Mutating a minibinder against a bS18 acetyltransferase

The target is [ribosomal protein bS18]-alanine N-acetyltransferase from Pseudomonadota.

Target sequence: MLSAQVEILPLGHGDVDEMLAVEKGVYAFPWTRGNFVDSIVAGYSVWGCRVAGDLVGYFVVMLALDEAHLLNLSVTEKRQGMGFGALLLRHAMQSARRAGAVVLLLEVRRSNTRALALYEHFGFQQIGVRRDYYAAALGREDALVLQHVLEEVSG

Starting binder: QDDRDAITEEEFERIVAEVRRLLEEFRAARGDRAERRRLLREIRSLMRLLRGYVLRPEASLRNKVEHQELSQQIQEAAREQ

Predicted complex (target, then binder):
């Protein structure tokens, strides 16, 4: 492991092309440019992880009242399995907690075994299914709805 | 979650208007803790319906912005006590 600096910083409009490049390299049905731009314009929390200046991964979180929703969590294919997904998820959870969220929600493809393993490791629990939510090569794919309680708050 | 219970865009706009009305009632109920608590519970329930809508592919940027602005206004009002 080299001593290259790992930085997690907010991303903005100038980072959209890099996020899109990562997205297209990782997913069969990636987010569009519009999805990233809309997230930034809507004021969602968009953060990225860089190693020696190279964008390794990012997340997008929508915070609404006391609930946070992880809309996207992605790591470049070359850096998967190295803990960057967990690092980004920890930051998303910390950011949501600081902003007052008591739960973190997400949808994930049933077929996305890497993401499911990550969320299981962090103790996310399935609370529902959205039928035929995602596009797929052979029609549609269900989304599992997962939840993690961020804070056991008295009151 | 049953997609049959999903709201339409017309229902989204009606719920936005209702949340705004309830927020005005919330602000006016200063000093009435039971009423403020009841209003906030109702507001949160409606905001969850709005969240469900803005997560869909057909939701517009305007829908997303309205939802976020409303969330911020509610949080501000709740903190100013």
């Amino acid at each position: 492991m080299l001593s290259a600096q790992v930085e997690i910083l907010p991303l903005g409009h100038g980072d959209v092309d890099e996020m899109l490049a990562v997205e297209k390299g990782v997913y069969a049905f990636p987010w569009t440019r519009g999805n990233f731009v809309d997230s930034i314009v809507a004021g969602y929390s968009v953060w990225g992880c860089r190693v020696a200046g190279d964008l390794v991964g990012y997340f997008v979180v929508m915070l609404a009242l006391d609930e946070a929703h992880l809309l996207n969590l992605s790591v470049t294919e070359k850096r998967q399995g190295m803990g960057f997904g967990a690092l980004l998820l920890r930051h998303a959870m910390q950011s949501a907690r600081r902003a007052g969220a008591v739960v973190l929600l997400l949808e994930v493809r049933r077929s996305n075994t890497r993401a499911l393993a990550l969320y299981e490791h962090f103790g996310f629990q399935q609370i529902g299914v959205r039928r035929d939510y995602y596009a797929a090569a052979l029609g549609r794919e269900d989304a599992l709805v997962l939840q993690h309680v961020l804070e056991e708050v008295s009151g | 979650q049953d997609d049959r219970d999903a709201i339409t865009e017309e229902e989204f706009e009606r719920i936005v208007a209702e949340v705004r009305r309830l927020l005005e009632e919330f602000r006016a109920a200063r000093g009435d803790r039971a009423e403020r608590r009841r209003l906030l519970r109702e507001i949160r329930s409606l905001m969850r319906l709005l969240r469900g809508y803005v997560l869909r592919p057909e939701a517009s940027l305007r829908n997303k912005v309205e939802h976020q602005e409303l969330s911020q206004q509610i949080q501000e009002a709740a903190r100013e006590q």

All structures and binding effects here are computed predictions, not measurements.

1. The R44K variant is predicted to bind more avidly than the starting design. On binder helix 2, lysine keeps the salt bridge to target Asp66 but gives up arginine's packing against target Leu65. These contacts do not explain the gain. Lys44 enters the baseline.

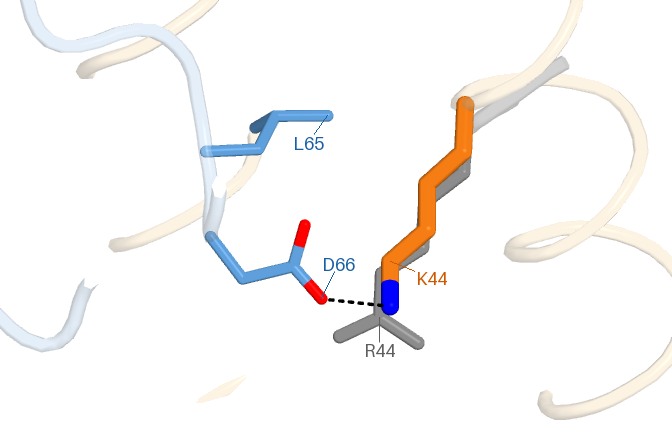
R44K beside target Leu65 and Asp66, with the old side chain gray, the new one orange and target residues blue. Only one of the repeated predictions is pictured each time, with dashes for its possible hydrogen bonds; the text counts only contacts that most of the models share.

2. Applied to this baseline, L61S is predicted to weaken binding. Leu61, on binder helix 3, lies against target Asp38 and Val41, whereas serine reaches only Asp38. Binder Leu55, Lys64 and Val65 pick up contacts, but apparently these cannot replace leucine's hydrophobic cover of Val41. Leucine stays.

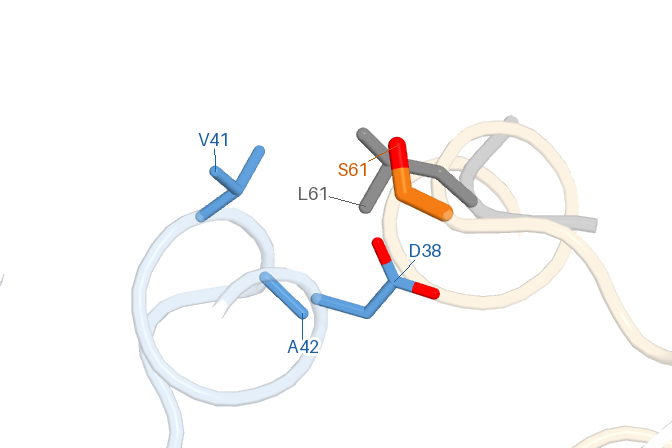
L61S with target Asp38, Val41 and Ala42.

3. With Q68Y, predicted affinity falls sharply. Gln68, on binder helix 3, rests on target Tyr44 and hydrogen-bonds to the backbone of target Leu63. Tyrosine loses both and lies against target Gly43 instead, probably because the ring cannot fit where the slender amide does. We keep glutamine.

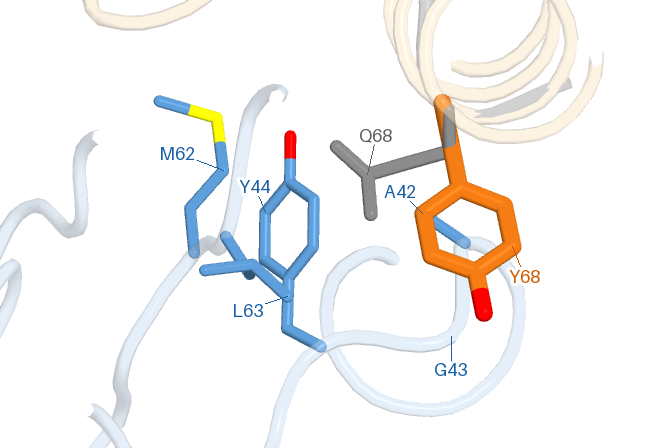
Q68Y with target Ala42, Gly43, Tyr44, Met62 and Leu63.

4. The binder with I74F is a much weaker predicted hit than the baseline. Either side chain on helix 3 meets target Leu65, and binder His67 even gains a contact with target Met62. The contacts leave the drop unexplained, though the ring may be the wrong shape. Ile74 remains.

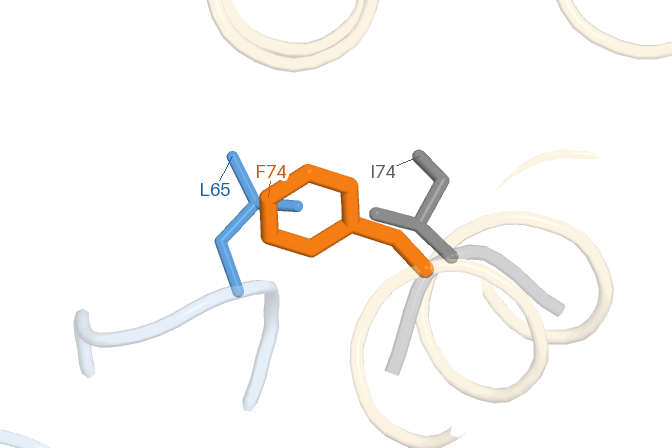
I74F against target Leu65.

5. The L55I variant is predicted to bind more tightly than the baseline. Leu55, on binder helix 2, contacts target Met62 and His69; isoleucine keeps His69 and trades Met62 for Leu71. Binder Arg51 now reaches His69 too. Branching nearer the backbone seems to suit this patch of target sheet, and Ile55 joins Lys44 in the baseline.

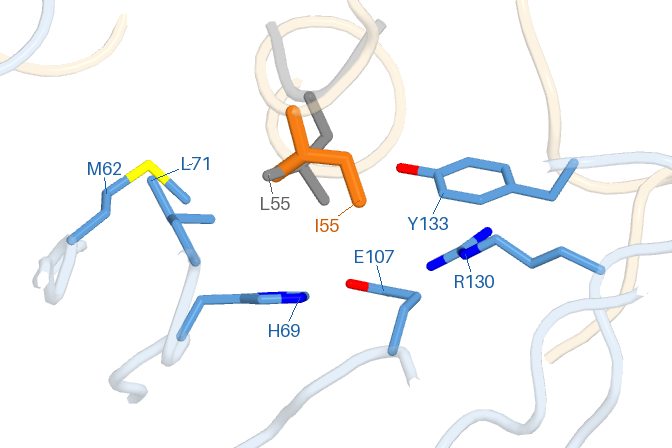
L55I among target Met62, His69, Leu71, Glu107, Arg130 and Tyr133.

6. G52A is predicted to be neutral for binding. Gly52, on binder helix 2, has no persistent target contact, and the added methyl only grazes target Arg130. There seems to be room for it but little to gain, so glycine stays.

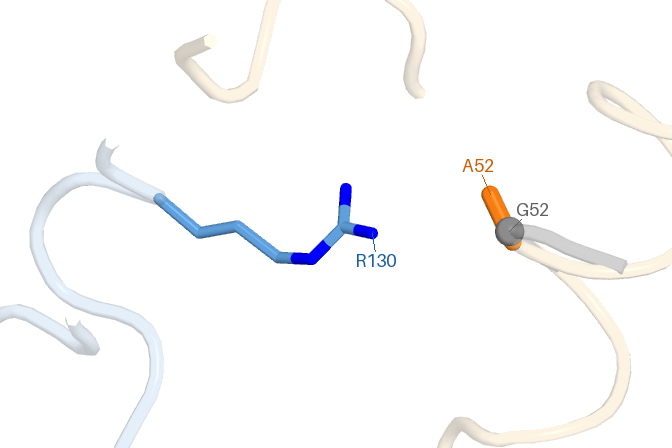
G52A near target Arg130.

7. With P57E, modelled affinity is far worse. Pro57 sits in the loop between binder helices 2 and 3 with no lasting hold on the target, and the variant yields no reliable bound arrangement. Proline may brace the turn that positions both helices, or the new charge may be unwelcome; the contacts cannot tell us. Proline is retained.

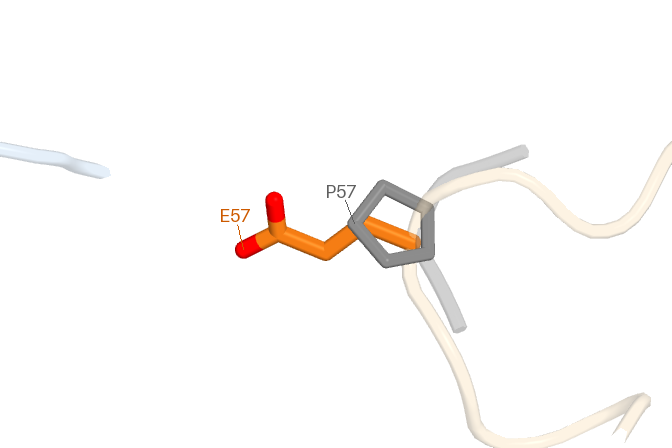
P57E, with the variant superimposed on the earlier design's pose and no target residue near enough to draw.

8. The binder with V65L is a comparable predicted hit to the baseline. Val65, on binder helix 3, brushes target Ala42, and leucine brushes Val41 as well. Such glancing contact probably buries too little surface to matter. We keep valine.

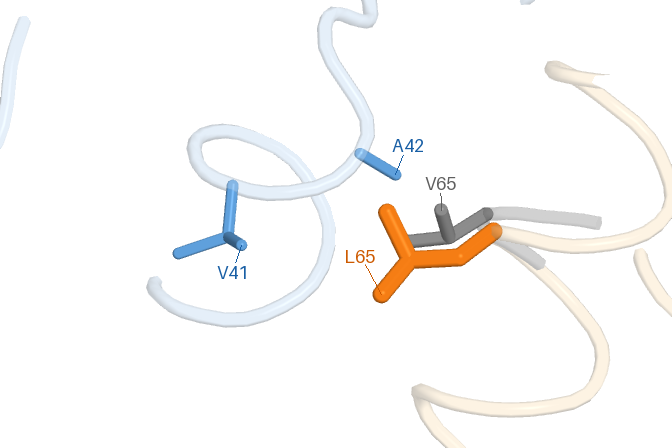
V65L beside target Val41 and Ala42.

9. The Q68N variant is expected to bind far less avidly than the baseline. Asparagine keeps the amide but is a methylene shorter, and bonds to the backbone of target Ala42 instead of Leu63. Packing on target Tyr44 disappears, as does that of binder Ser71 on target Ala64. Together with Q68Y, this suggests that the site needs glutamine's particular reach and shape, so Gln68 stays.

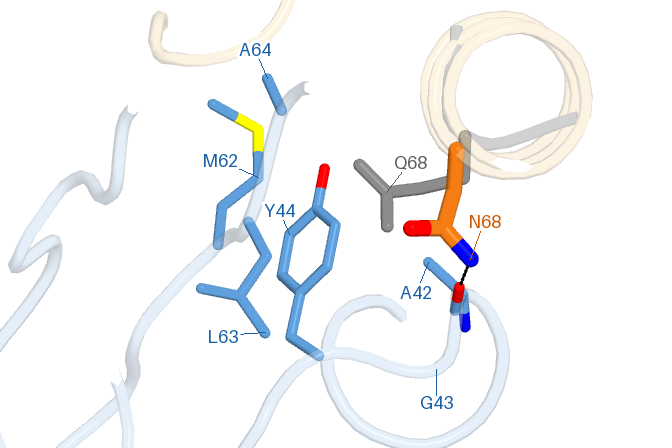
Q68N with target Ala42, Gly43, Tyr44, Met62, Leu63 and Ala64.

10. D3L is predicted to leave binding essentially unchanged. Asp3, in the binder's N-terminal tail, only skims target Val129, Arg130 and Arg131. Leucine settles against target Gly128, Arg130 and Val145 and makes a backbone-to-backbone hydrogen bond with Val129, while binder Asp2 pairs with Arg131. Ordering a loose tail may cost what these contacts earn. The mutation is not carried forward.

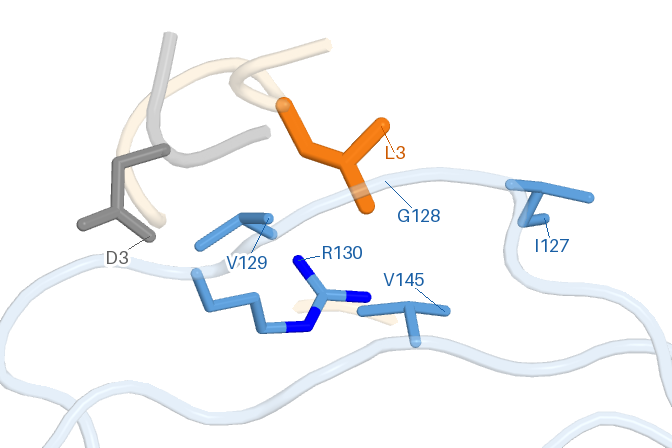
D3L with target Ile127, Gly128, Val129, Arg130 and Val145, the old binder overlaid on the new pose.

11. With I55N, computed affinity drops steeply. The binder shifts, and asparagine leaves target His69 and Leu71 to make only faint contact with target Thr32 and Asn35. Binder Arg51 also loses His69. Since leucine and isoleucine both sit on this patch, a hydrophobic side chain here probably anchors the pose. Ile55 stays.

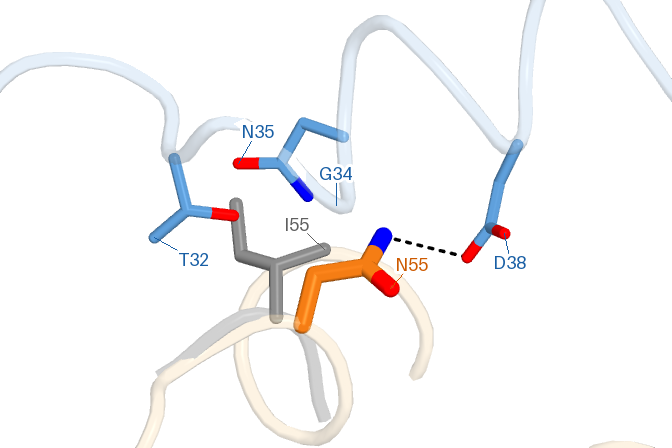
I55N with target Thr32, Gly34, Asn35 and Asp38, the old binder overlaid on the new pose.

12. The binder with I74M is a far weaker predicted hit. Methionine still meets target Leu65, but on helix 2, binder Arg48 and Arg51 lose their packing against target Glu67 and His69, respectively. As with phenylalanine, a longer hydrophobic side chain fares poorly, perhaps because compact isoleucine lets the helices seat properly. We keep it.

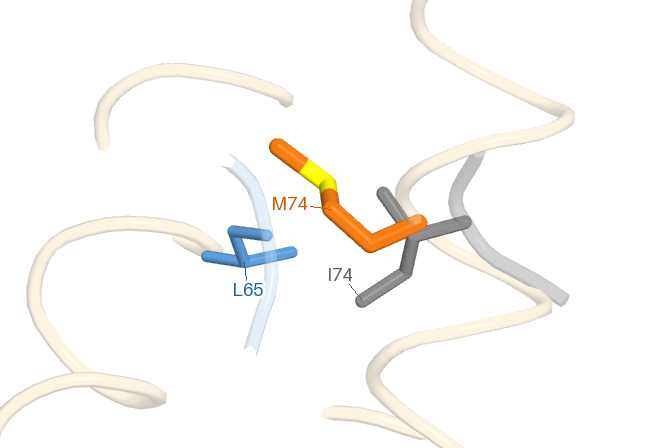
I74M against target Leu65.

13. The K44R variant is expected to bind about as well as the baseline. This reverses step 1, now with Ile55 present, and both residues form the salt bridge to target Asp66. Lysine's earlier advantage therefore looks context-dependent or marginal, and the shared positive charge may be what counts. Lys44 remains.

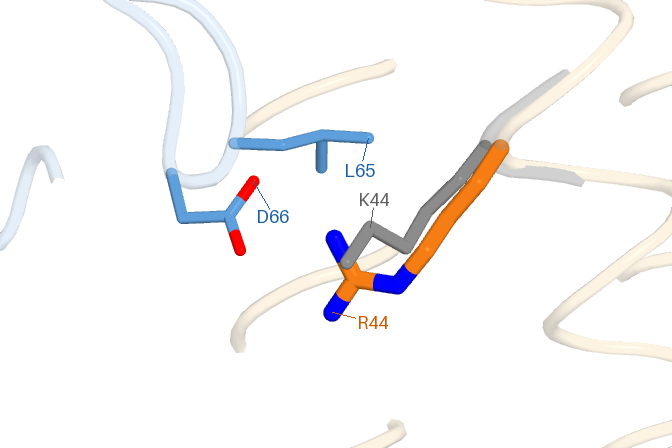
K44R beside target Leu65 and Asp66.

14. Applied to this binder, D3E is predicted to be neutral. Glutamate keeps the charge but loses aspartate's light touch on target Val129, Arg130 and Arg131. With D3L also neutral, this tail position appears to contribute little. Aspartate stays.

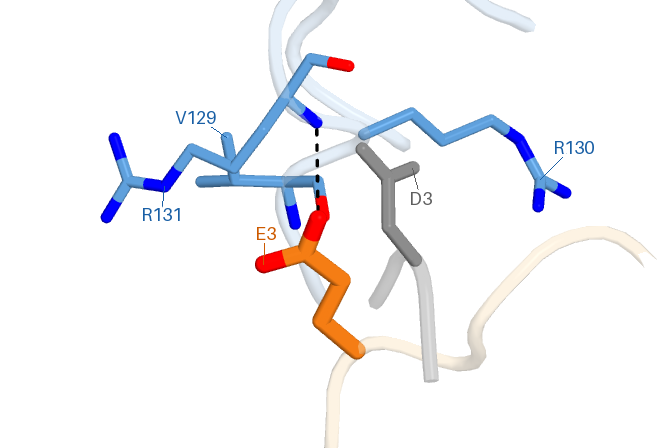
D3E with target Val129, Arg130 and Arg131, the old binder overlaid on the new pose.

15. With D2I, predicted affinity is maintained. Asp2, also in the binder's tail, just grazes target Val129, and isoleucine finds no stable partner. Neither the charge nor the hydrophobic surface seems to be used, and we keep Asp2.

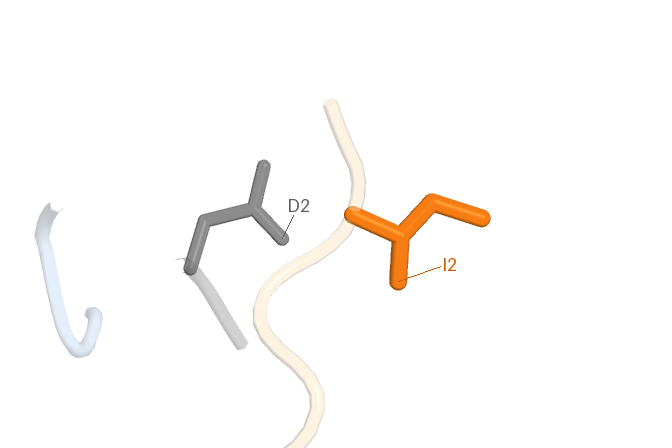
D2I, with the old binder overlaid on the new pose and no target residue near enough to draw.

16. The binder with R51T is a comparable predicted hit. Arg51, on binder helix 2, lies across target Met62 and His69 and forms a salt bridge with target Glu67; threonine retains only His69. Binder Ile55 also loses His69, and binder Ser71 loses target Ala64. The contacts do not explain this tolerance, although binder Arg48 may suffice to pair with Glu67. Arg51 stays.

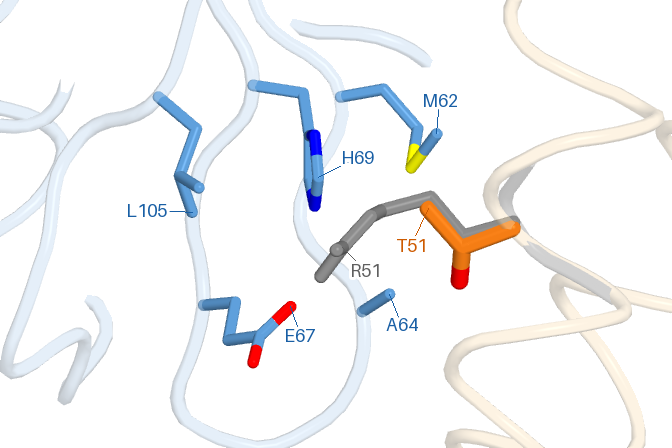
R51T among target Met62, Ala64, Glu67, His69 and Leu105.

17. The D2S variant is expected to bind much as the baseline does. Serine exchanges a light contact with target Val129 for equally light ones with target Arg131 and Asp132. Binder Asp3 gains a salt bridge to target Arg130, while binder Arg4 comes near the like-charged Arg131. These effects may cancel, or the tail may simply matter little. The baseline is unchanged.

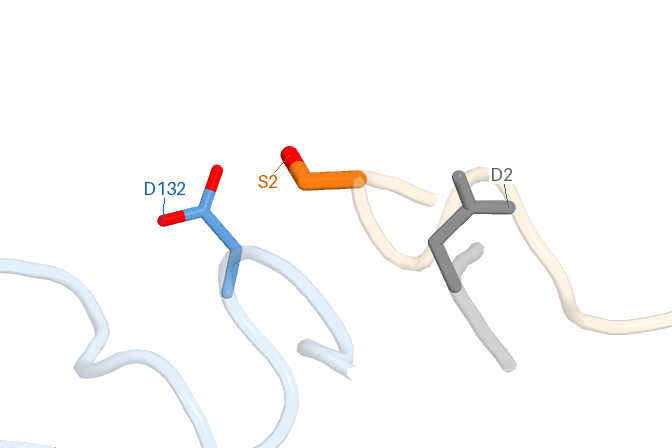
D2S near target Asp132, with the old binder overlaid on the new pose.

18. Q75K is predicted to make little difference to binding. On binder helix 3, glutamine and lysine both rest against target Leu65. Their aliphatic stems probably supply that contact, leaving the tip free to vary. We keep Gln75.

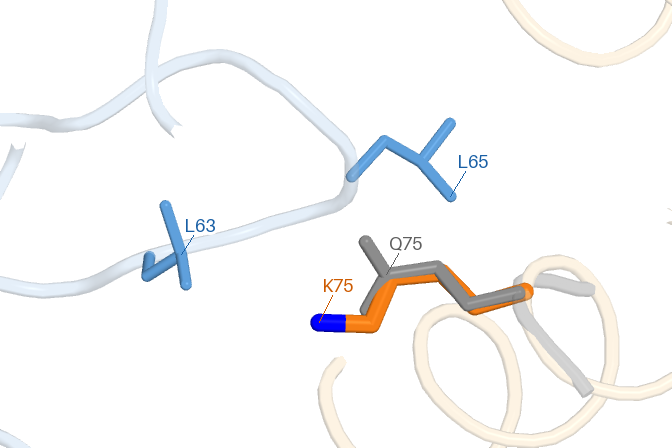
Q75K with target Leu63 and Leu65.

19. With R48E, modelled affinity is much worse. Arg48, on binder helix 2, lies against target Glu67 and forms a salt bridge with it. Glutamate loses both interactions and only skims target Arg130, while binder Arg51 ends up near that same positive residue. Reversing the charge beside Glu67 probably turns attraction into repulsion, so Arg48 stays.

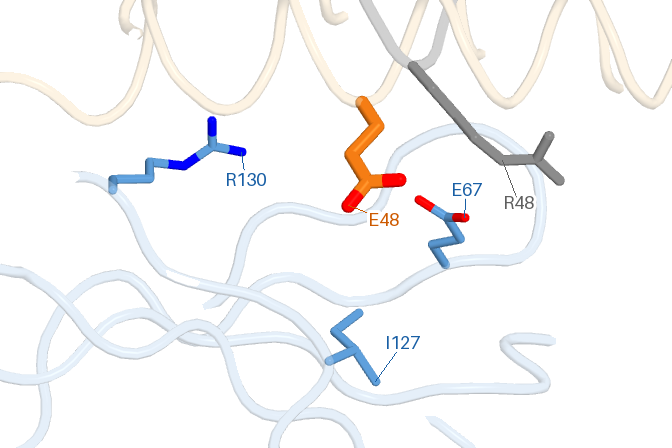
R48E with target Glu67, Ile127 and Arg130.

The best design carries R44K and L55I. It is predicted to bind better than the starting design, with a confidently modelled interface.

Final binder: QDDRDAITEEEFERIVAEVRRLLEEFRAARGDRAERRRLLREIKSLMRLLRGYVIRPEASLRNKVEHQELSQQIQEAAREQ

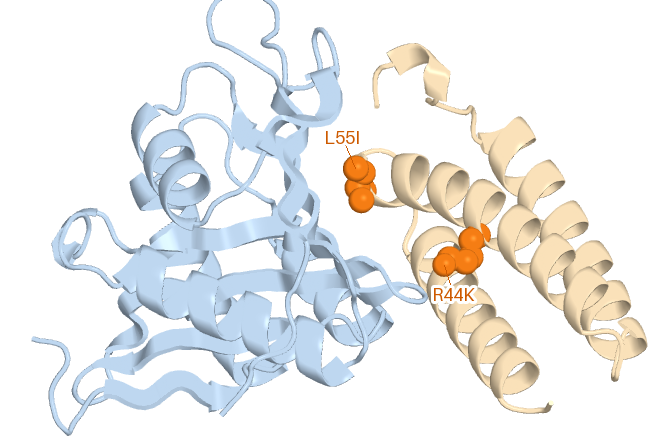
The final complex, with the target pale blue, the binder pale orange and the side chains that differ from the start as orange spheres.

What the predictions favor against this target is close-fitting side chains on binder helices 2 and 3. They favor hydrophobic residues at three binder positions: isoleucine at 55 on target His69 and Leu71, leucine at 61 on target Val41 and Asp38, and isoleucine at 74 on target Leu65. Binder position 68 wants glutamine, which reaches both target Tyr44 and the Leu63 backbone. The acidic target residues call for positive partners, with arginine at binder position 48 for Glu67 and lysine or arginine at 44 for Asp66. Binder Met47 and Ser71 also engage target Leu65, but neither was varied.

The predictions argue against small polar residues at binder positions 55 and 61, longer side chains at 74, a shorter or aromatic one at 68, an acid at 48, and glutamate in place of the loop's Pro57. Binder positions 2, 3, 51, 52, 65 and 75 tolerate the mutations tried, with no predicted gain even where contacts are added.